A nanobody against a DUF1573 protein, substitution by substitution

The starting design is a nanobody that lies across several strands of a DUF1573 domain-containing protein from an uncultured Alistipes species. Every structure and binding effect described here is a computer prediction, with nothing measured at the bench.

The target sequence: MKILPIVLLAVLTACGSRTEKAGVPEEAAAGGRIVAMSDSVRSDTVDLGTIRPGEIIRRDLRLHNGYGVPMVILSVTTSCGCTSVEFDRKPIPAGEDAAFSFRFDSRGFTGYQLKKITLKTSASAEPYALMVTGEIVE

The starting nanobody: QVQLQESGGGLVQPGGSLRLSCAASGSTFIFFLMGWYRQAPGKQRELVAAIDIDGGTYYADSVKGRFTISRDNAKNTVYLQMNSLKPEDTAVYYCTAVSLEEEEMYWGQGTQVTVSS

Computed backbone of the complex, before any changes:
């Protein structure tokens, strides 16, 4: 009498999947600081004030599209790996606002800090610069 | 060793002008950012103006339209032209420079600017 046993079922590892999308920033709260962007306004500053060592500082901003055309954020460059950003890649209509957030990780830094966040957009050949400053005080 | 040396501070009447200079020595590289902070007695040091390696400029709201930052990369020098000076501009002004990797922030010793009648 013959017939060898059949080996192995394929393993199905279908776990429950999350239906929520990740990485989309929430709209800034009412009263969030507005950062105007246009051909005539190409920078702004954020002063974090006094920072305790090891603090992670979050700032929630609203980017105002003053370019007169739809604006897509094509890339964001930070001057330091200590800074991370959250933003939506969907087009921002002319005259409207979009949420933009950043975090500064103060671990390993002391004293005064000056950091630059550079936004490249579809609305201008000129980049937009956000200057971030603060003091890490023991 | 990088050293920053400020000059051009002094006493001036309200509405007057001063030009600050800051020369970097001990380095053959061009800084990613150069700028000016100021500190009035009893207050925190604040960023006044910055200029990046490509000539992009920033100004604090309190000085926009009155102050102009510029840099001369050949001389490794940054300038602050201060016009329409006000008593609230009275402070010690510190030159700063930030290295390409942003791991070091260099400071001058400061120069006093006093705006008083």
């Amino acid at each position: 009498m013959k017939i060898l046993p059949i080996v192995l079922l394929a393993v199905l590892t279908a776990c429950g999947s999350r239906t929520e999308k990740a990485g989309v920033p929430e709209e800034a709260a009412a009263g969030g600081r507005i950062v105007a962007m246009s051909d005539s306004v190409r920078s702004d500053t954020v002063d974090l004030g006094t920072i305790r060592p090891g603090e992670i500082i979050r700032r929630d901003l609203r980017l105002h599209n003053g370019y007169g055309v739809p604006m897509v954020i094509l890339s964001v460059t930070t001057s330091c790996g200590c800074t991370s950003v959250e933003f939506d890649r969907k087009p921002i209509p002319a005259g409207e606002d979009a949420a933009f957030s950043f975090r500064f990780d103060s671990r390993g830094f002391t004293g005064y800090q000056l950091k630059k966040i550079t936004l490249k957009t579809s609305a201008s050949a000129e980049p937009y610069a956000l200057m971030v400053t603060g003091e890490i005080v023991e | 060793q990088v050293q920053l040396q400020e000059s051009g501070g002094g006493l001036v009447q309200p509405g007057g002008s001063l030009r600050l200079s800051c020369a970097a020595s001990g380095s053959t590289f061009i800084f990613f950012l150069m700028g000016w902070y100021r500190q009035a007695p009893g207050k925190q040091r604040e960023l006044v103006a910055a200029i990046d390696i490509d000539g992009g400029t920033y100004y604090a709201d309190s000085v926009k339209g009155r102050f102009t930052i510029s840099r001369d990369n050949a001389k490794n020098t940054v300038y602050l032209q201060m016009n329409s000076l006000k008593p609230e501009d009275t402070a010690v002004y510190y030159c700063t420079a930030v290295s390409l990797e942003e791991e070091e922030m260099y400071w001058g010793q400061g120069t006093q600017v006093t705006v008083s009648s």

Residues are numbered sequentially along each chain, without an antibody numbering scheme. In CDR1, the nanobody's F32 rests against the target's S79 and K116, and its L33 against L114 and M131. In CDR2, D52 forms a salt bridge with target K116, while Y58 leans on M131. In CDR3, E102 hydrogen-bonds to target S79, and M105 covers Y112, Q113 and L114.

The framework takes part too. Its R45 and W107 meet target Y112, its L47 meets L114, and its Y37 and Q44 hydrogen-bond to T133 and T50, respectively. Each design below is built on and compared with the template, meaning the best design up to that point.

We begin in CDR3 with E102L and E103K. The nanobody's E102 touches and hydrogen-bonds to target S79, while E103 has no stable partner. The pair is predicted to be advantageous and becomes the template. L102 lies against target K115 and hydrogen-bonds to it through the backbone, and K103 only grazes F109. Elsewhere, the nanobody's Q44 gains a bond to target E135, and its V98 replaces L33 as a contact for L114. The loop may simply sit better, but neither substitution can be credited alone.

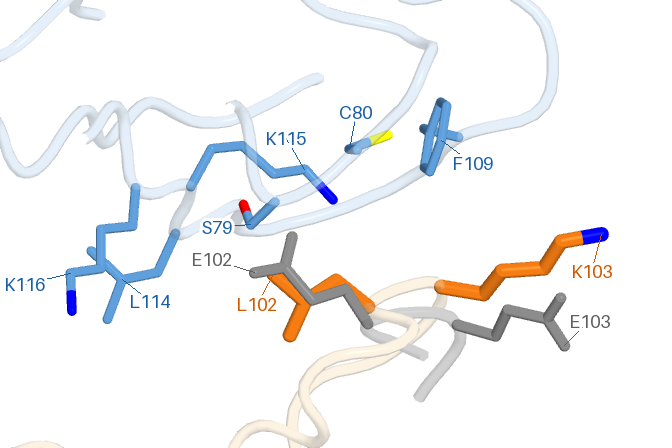
E102L and E103K near target S79, F109 and K115, with old side chains in gray, new ones in orange and target residues in blue. The close-ups each come from a single predicted structure, whose polar contacts are dashed; the text goes by what most predictions agree on, which may be fewer bonds.

Next come D52W, V98M and K103I. In the template, D52 pairs with target K116, V98 touches L114, and K103 skims F109. This design scores far below the template and is set aside. The nanobody adopts a different pose, with W52 against target L74, S122, S124 and A125, M98 against P70 and V72, and I103 against P70 and P91. Trading a salt bridge for a bulky ring could have unseated it, though the other substitutions may share the blame.

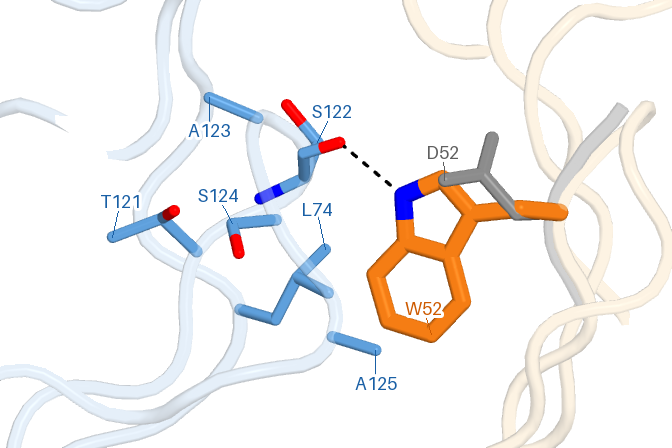
D52W with target L74, S122, S124 and A125.

Y58K replaces a CDR2 tyrosine that now touches target S43, A129 and M131 and hydrogen-bonds to K116. It is predicted to be severely damaging, so the tyrosine stays. The model cannot place this nanobody reliably, leaving no new contacts to read. A flexible lysine plausibly lacks the flat surface of a ring, and it would bring positive charge close to target K116.

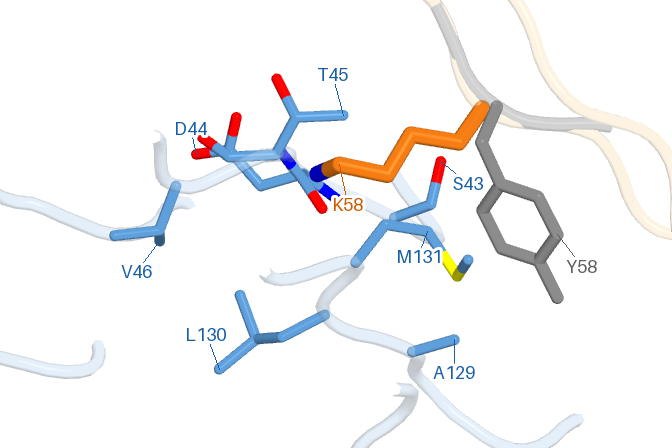
Y58K with target S43, D44, T45, A129 and M131.

Y58H changes the same tyrosine, with the same partners, to histidine. This substitution is predicted to be helpful and enters the template. The pose shifts, and H58 settles along target S43, D44 and T45, hydrogen-bonding to the serine and threonine while still touching M131. The nanobody's L33 gains contact with target L114 and K116, and its F32 with S79, although V98 leaves L114 and L47 leaves T133. A compact ring whose nitrogens can donate or accept hydrogen bonds seems well matched to this polar stretch.

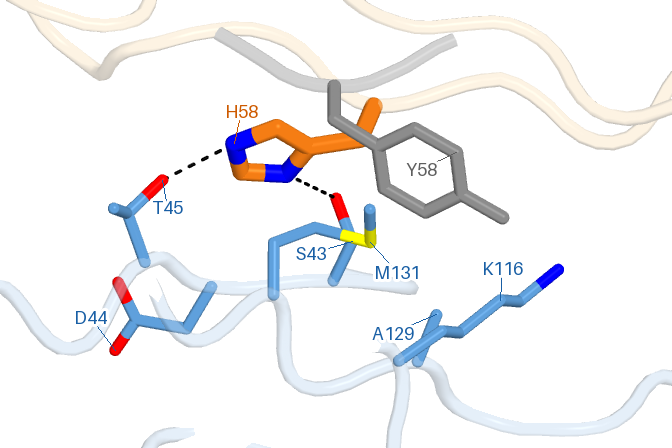
Y58H with target S43, D44, T45, K116 and M131.

In CDR1, L33F enlarges the leucine that sits against target L114, K116 and M131. The result scores far below the template, which keeps its leucine. F33 reaches the same residues, but the nanobody's L47 loses target M131, and its H58 loses both the D44 contact and the bond to T45. The larger ring probably props the neighboring parts of the interface apart.

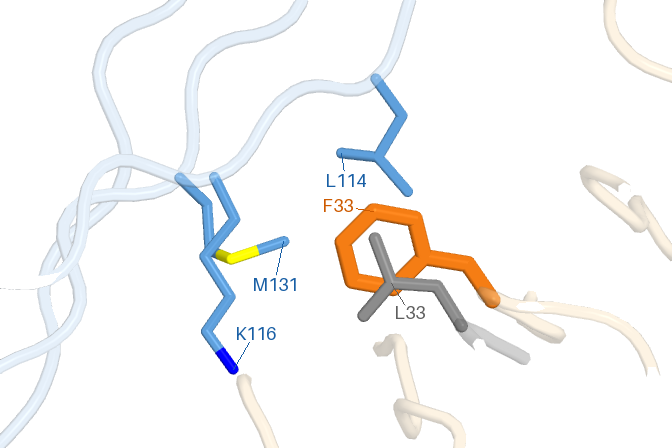
L33F with target L114, K116 and M131.

Y59L alters a CDR2 residue that only brushes target S43. The change is predicted to be advantageous and is carried forward. L59 is just as marginal a partner for S43, so the contacts do not explain the gain.

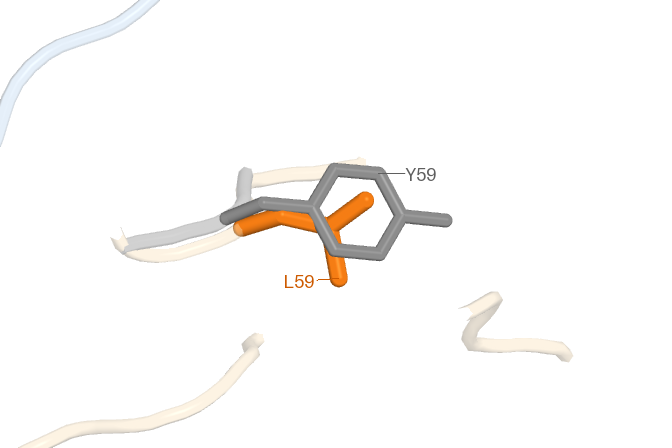
Y59L, with no target residue near enough to draw.

Nearby, T57A trims another nanobody residue that makes only glancing contact with target S43. It is predicted to be harmless, scoring about level with the template, and is not adopted. A57 also just skims S43, which suggests that the threonine's hydroxyl does little at this interface.

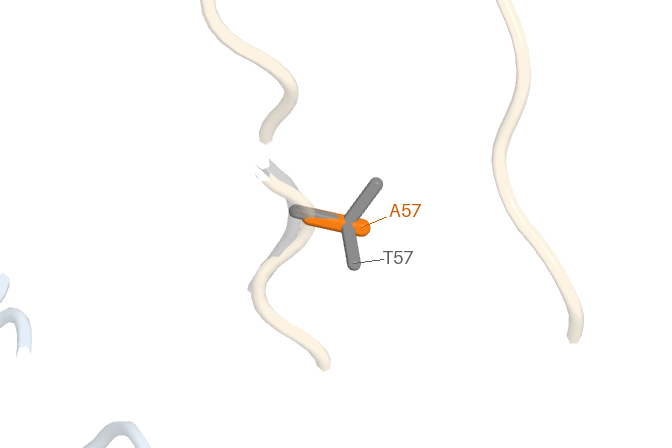
T57A, with no target residue within drawing range.

The following design combines I30P, F32G and L102E, the last restoring the original glutamate. The nanobody's F32 rests on target S79 and K116, while I30 and, by now, L102 have no lasting contact. The combination scores above the template and replaces it. Neither P30 nor G32 holds on to the target, but E102 lies against S79 and K115, bonding through its own backbone to K115 and also to the backbone of K116. Removing the phenylalanine may make room for the glutamate beside these lysines, although no design separates the effects.

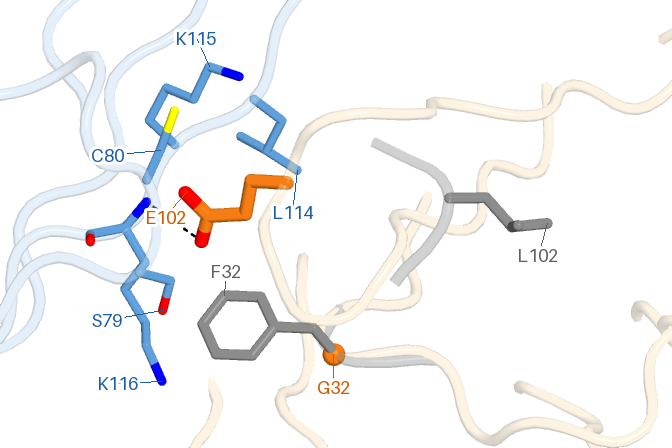
L102E and F32G with target S79, K115 and K116.

H58F swaps out the histidine that hydrogen-bonds to target S43 and T45 and touches D44 and M131. The prediction is that this is very harmful, and H58 remains. F58 meets target S43, A129 and M131 but forms no hydrogen bonds. The nanobody's K64 gains a bond to S43, yet its L33, Y37 and R45 lose target M131, T133 and Y112, respectively. A purely hydrocarbon ring apparently cannot hold the polar strand, and the disturbance spreads.

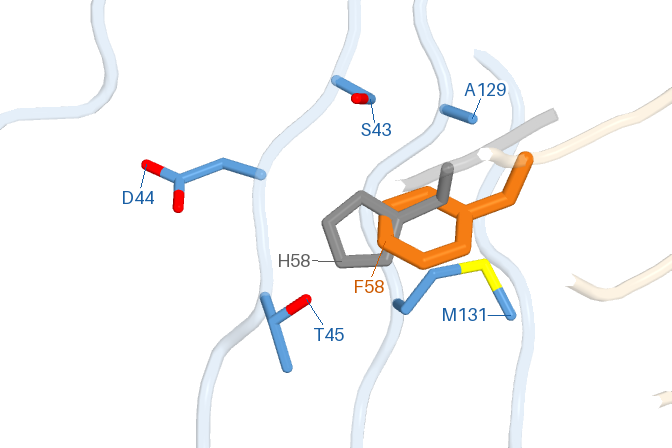
H58F with target S43, D44, T45, A129 and M131.

Back in CDR3, V98Y is paired with E101K. The template's V98 is again touching target L114, and its E101 lies at the fringe of S79 and C80. Together they are predicted to be highly damaging, and both are dropped. No dependable pose emerges. Tyrosine may crowd L114, or the charge reversal may be unwelcome near the target's lysines, but this design cannot tell us which.

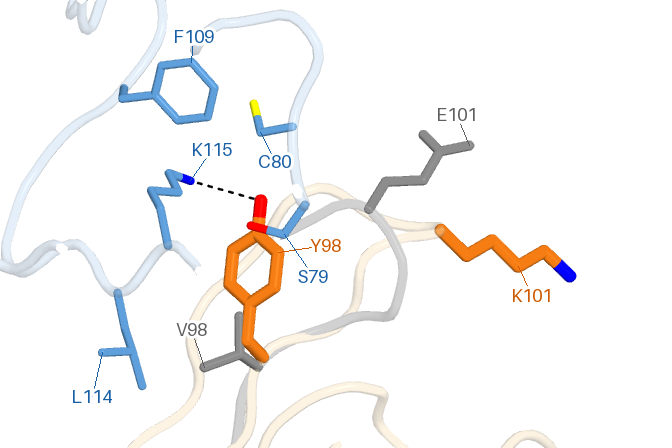
V98Y and E101K with target S79, C80, L114 and K115.

H58Y and L59Y restore the original CDR2 tyrosines. They replace the histidine bonded to target S43 and T45 and the leucine that grazes S43. This design falls far below the template, which is unchanged. Y58 touches target S43, A129 and M131 without the histidine's hydrogen bonds, and Y59 hardly reaches T45. Losing those bonds is a likely cause, though position 59 could contribute.

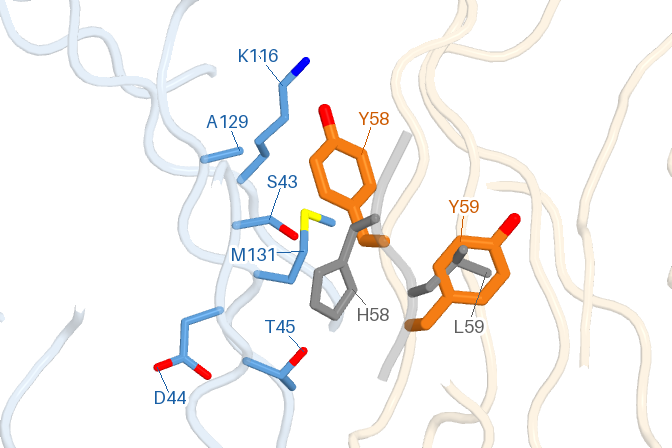
H58Y and L59Y with target S43, D44, T45 and M131.

M105R puts a charge in place of the CDR3 methionine that spans target Y112, Q113 and L114. It is predicted to be strongly harmful and is discarded. The model finds no convincing way to seat the nanobody. Methionine can mold itself to a largely nonpolar surface, whereas arginine would probably have to bury its charge there, close to target K115.

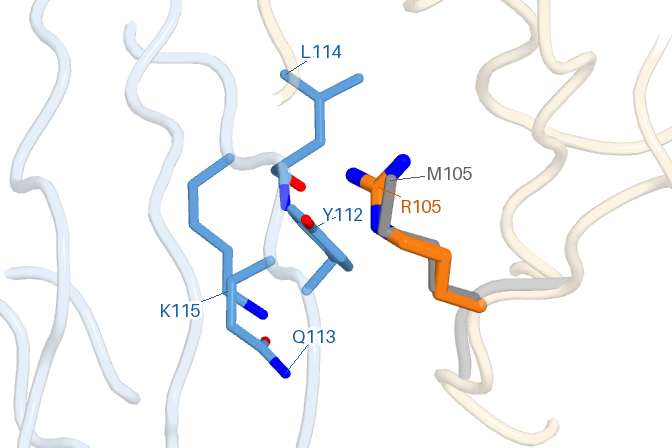
M105R with target Y112, Q113, L114 and K115.

Now H58Y is tried alone, keeping L59 and replacing only the histidine that lines target S43 to T45. It scores far below the template, so histidine is retained. Y58 touches only target S43 and M131. This substitution is thus enough for a large predicted loss. Tyrosine has a hydroxyl, but presumably holds it too far out to reproduce the histidine's bonds.

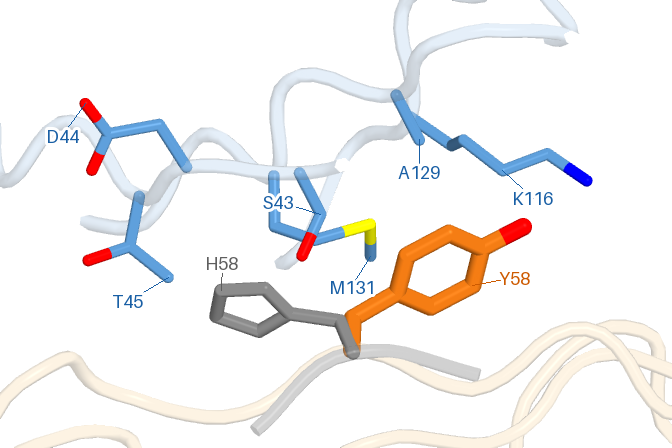
H58Y with target S43, D44, T45 and M131.

L33T comes with A50P. The nanobody's L33 contacts target L114, K116 and M131, while its A50 sits at the edge of L114 and M131. The pair is predicted to be very damaging and is not kept. T33 and P50 both touch L114 and M131, but position 33 no longer reaches K116. The nanobody's L47 moves from target L114 to T133, and its H58 gains a bond to D44 while losing M131 and the bond to S43. Threonine may be too small and polar here, and proline may distort the nanobody's strand.

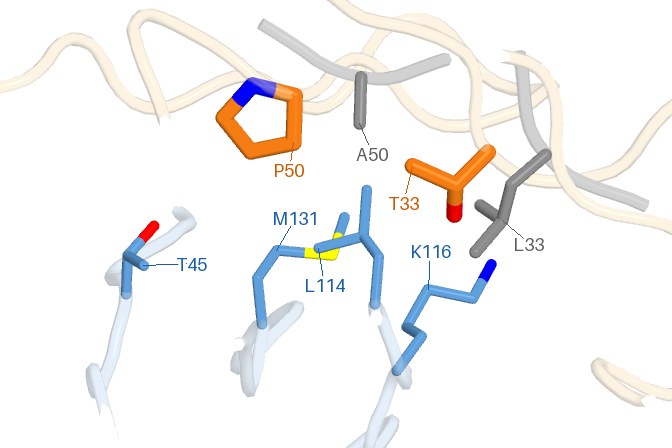
L33T and A50P with target T45, L114, K116 and M131.

Another design joins L33M, D52Q and L59F. In the template, L33 sits on target L114, K116 and M131, D52 forms the salt bridge to K116, and L59 brushes S43. It scores far below the template and is left behind. The nanobody lands in a different pose, with M33 on target L74 and S122, Q52 on L74, and the F59 backbone bonded to R89. Both designs that replace D52 change pose, which hints that the salt bridge helps position the nanobody, although each carries other substitutions.

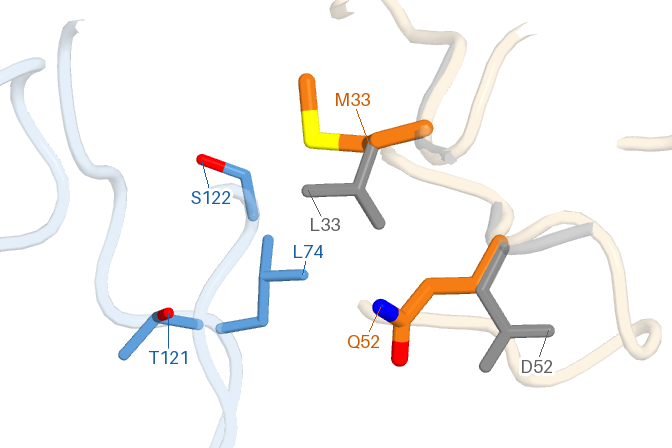
L33M and D52Q with target L74, T121 and S122.

The best design overall is the template established by I30P, F32G and L102E. It differs from the start by I30P, F32G, Y58H, Y59L and E103K, with E102 back in place. It scores far above the starting nanobody, and its interface is predicted with confidence.

The final sequence: QVQLQESGGGLVQPGGSLRLSCAASGSTFPFGLMGWYRQAPGKQRELVAAIDIDGGTHLADSVKGRFTISRDNAKNTVYLQMNSLKPEDTAVYYCTAVSLEEKEMYWGQGTQVTVSS

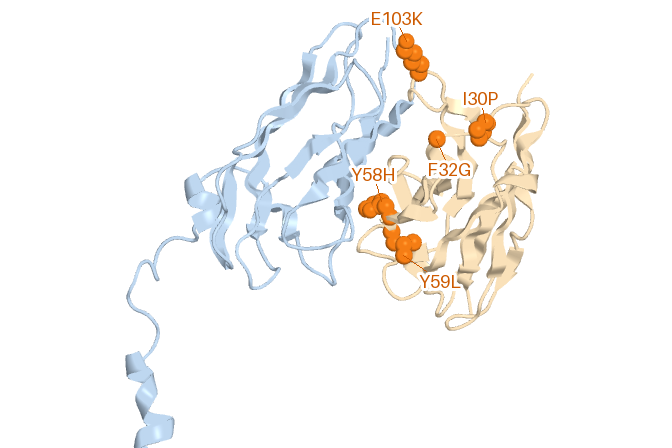
The final complex, with the target in pale blue, the nanobody in pale orange and side chains that differ from the start as orange spheres.

For this target, the predictions favor moderately sized nonpolar side chains over its Y112, L114 and M131. The nanobody supplies L33, L47, V98 and M105, with its framework R45 and W107 against Y112. Around that core they favor well-placed polar groups: H58 along target S43 to T45, D52 opposite K116, E102 beside K115 and K116, and Y37 bonded to T133. The nanobody's K64 also bonds to the backbone of target S40, while its D61 sits near the like-charged D44, a possible repulsion that remains untested.

Position 57 tolerates alanine, and leucine is preferred to tyrosine at 59 for unclear reasons. The predictions argue most directly against phenylalanine at 33, arginine at 105, and lysine, phenylalanine or tyrosine at 58. Replacing D52, enlarging V98, making E101 positive, shrinking L33 and putting proline at 50 also look risky, though those changes appear only in combinations.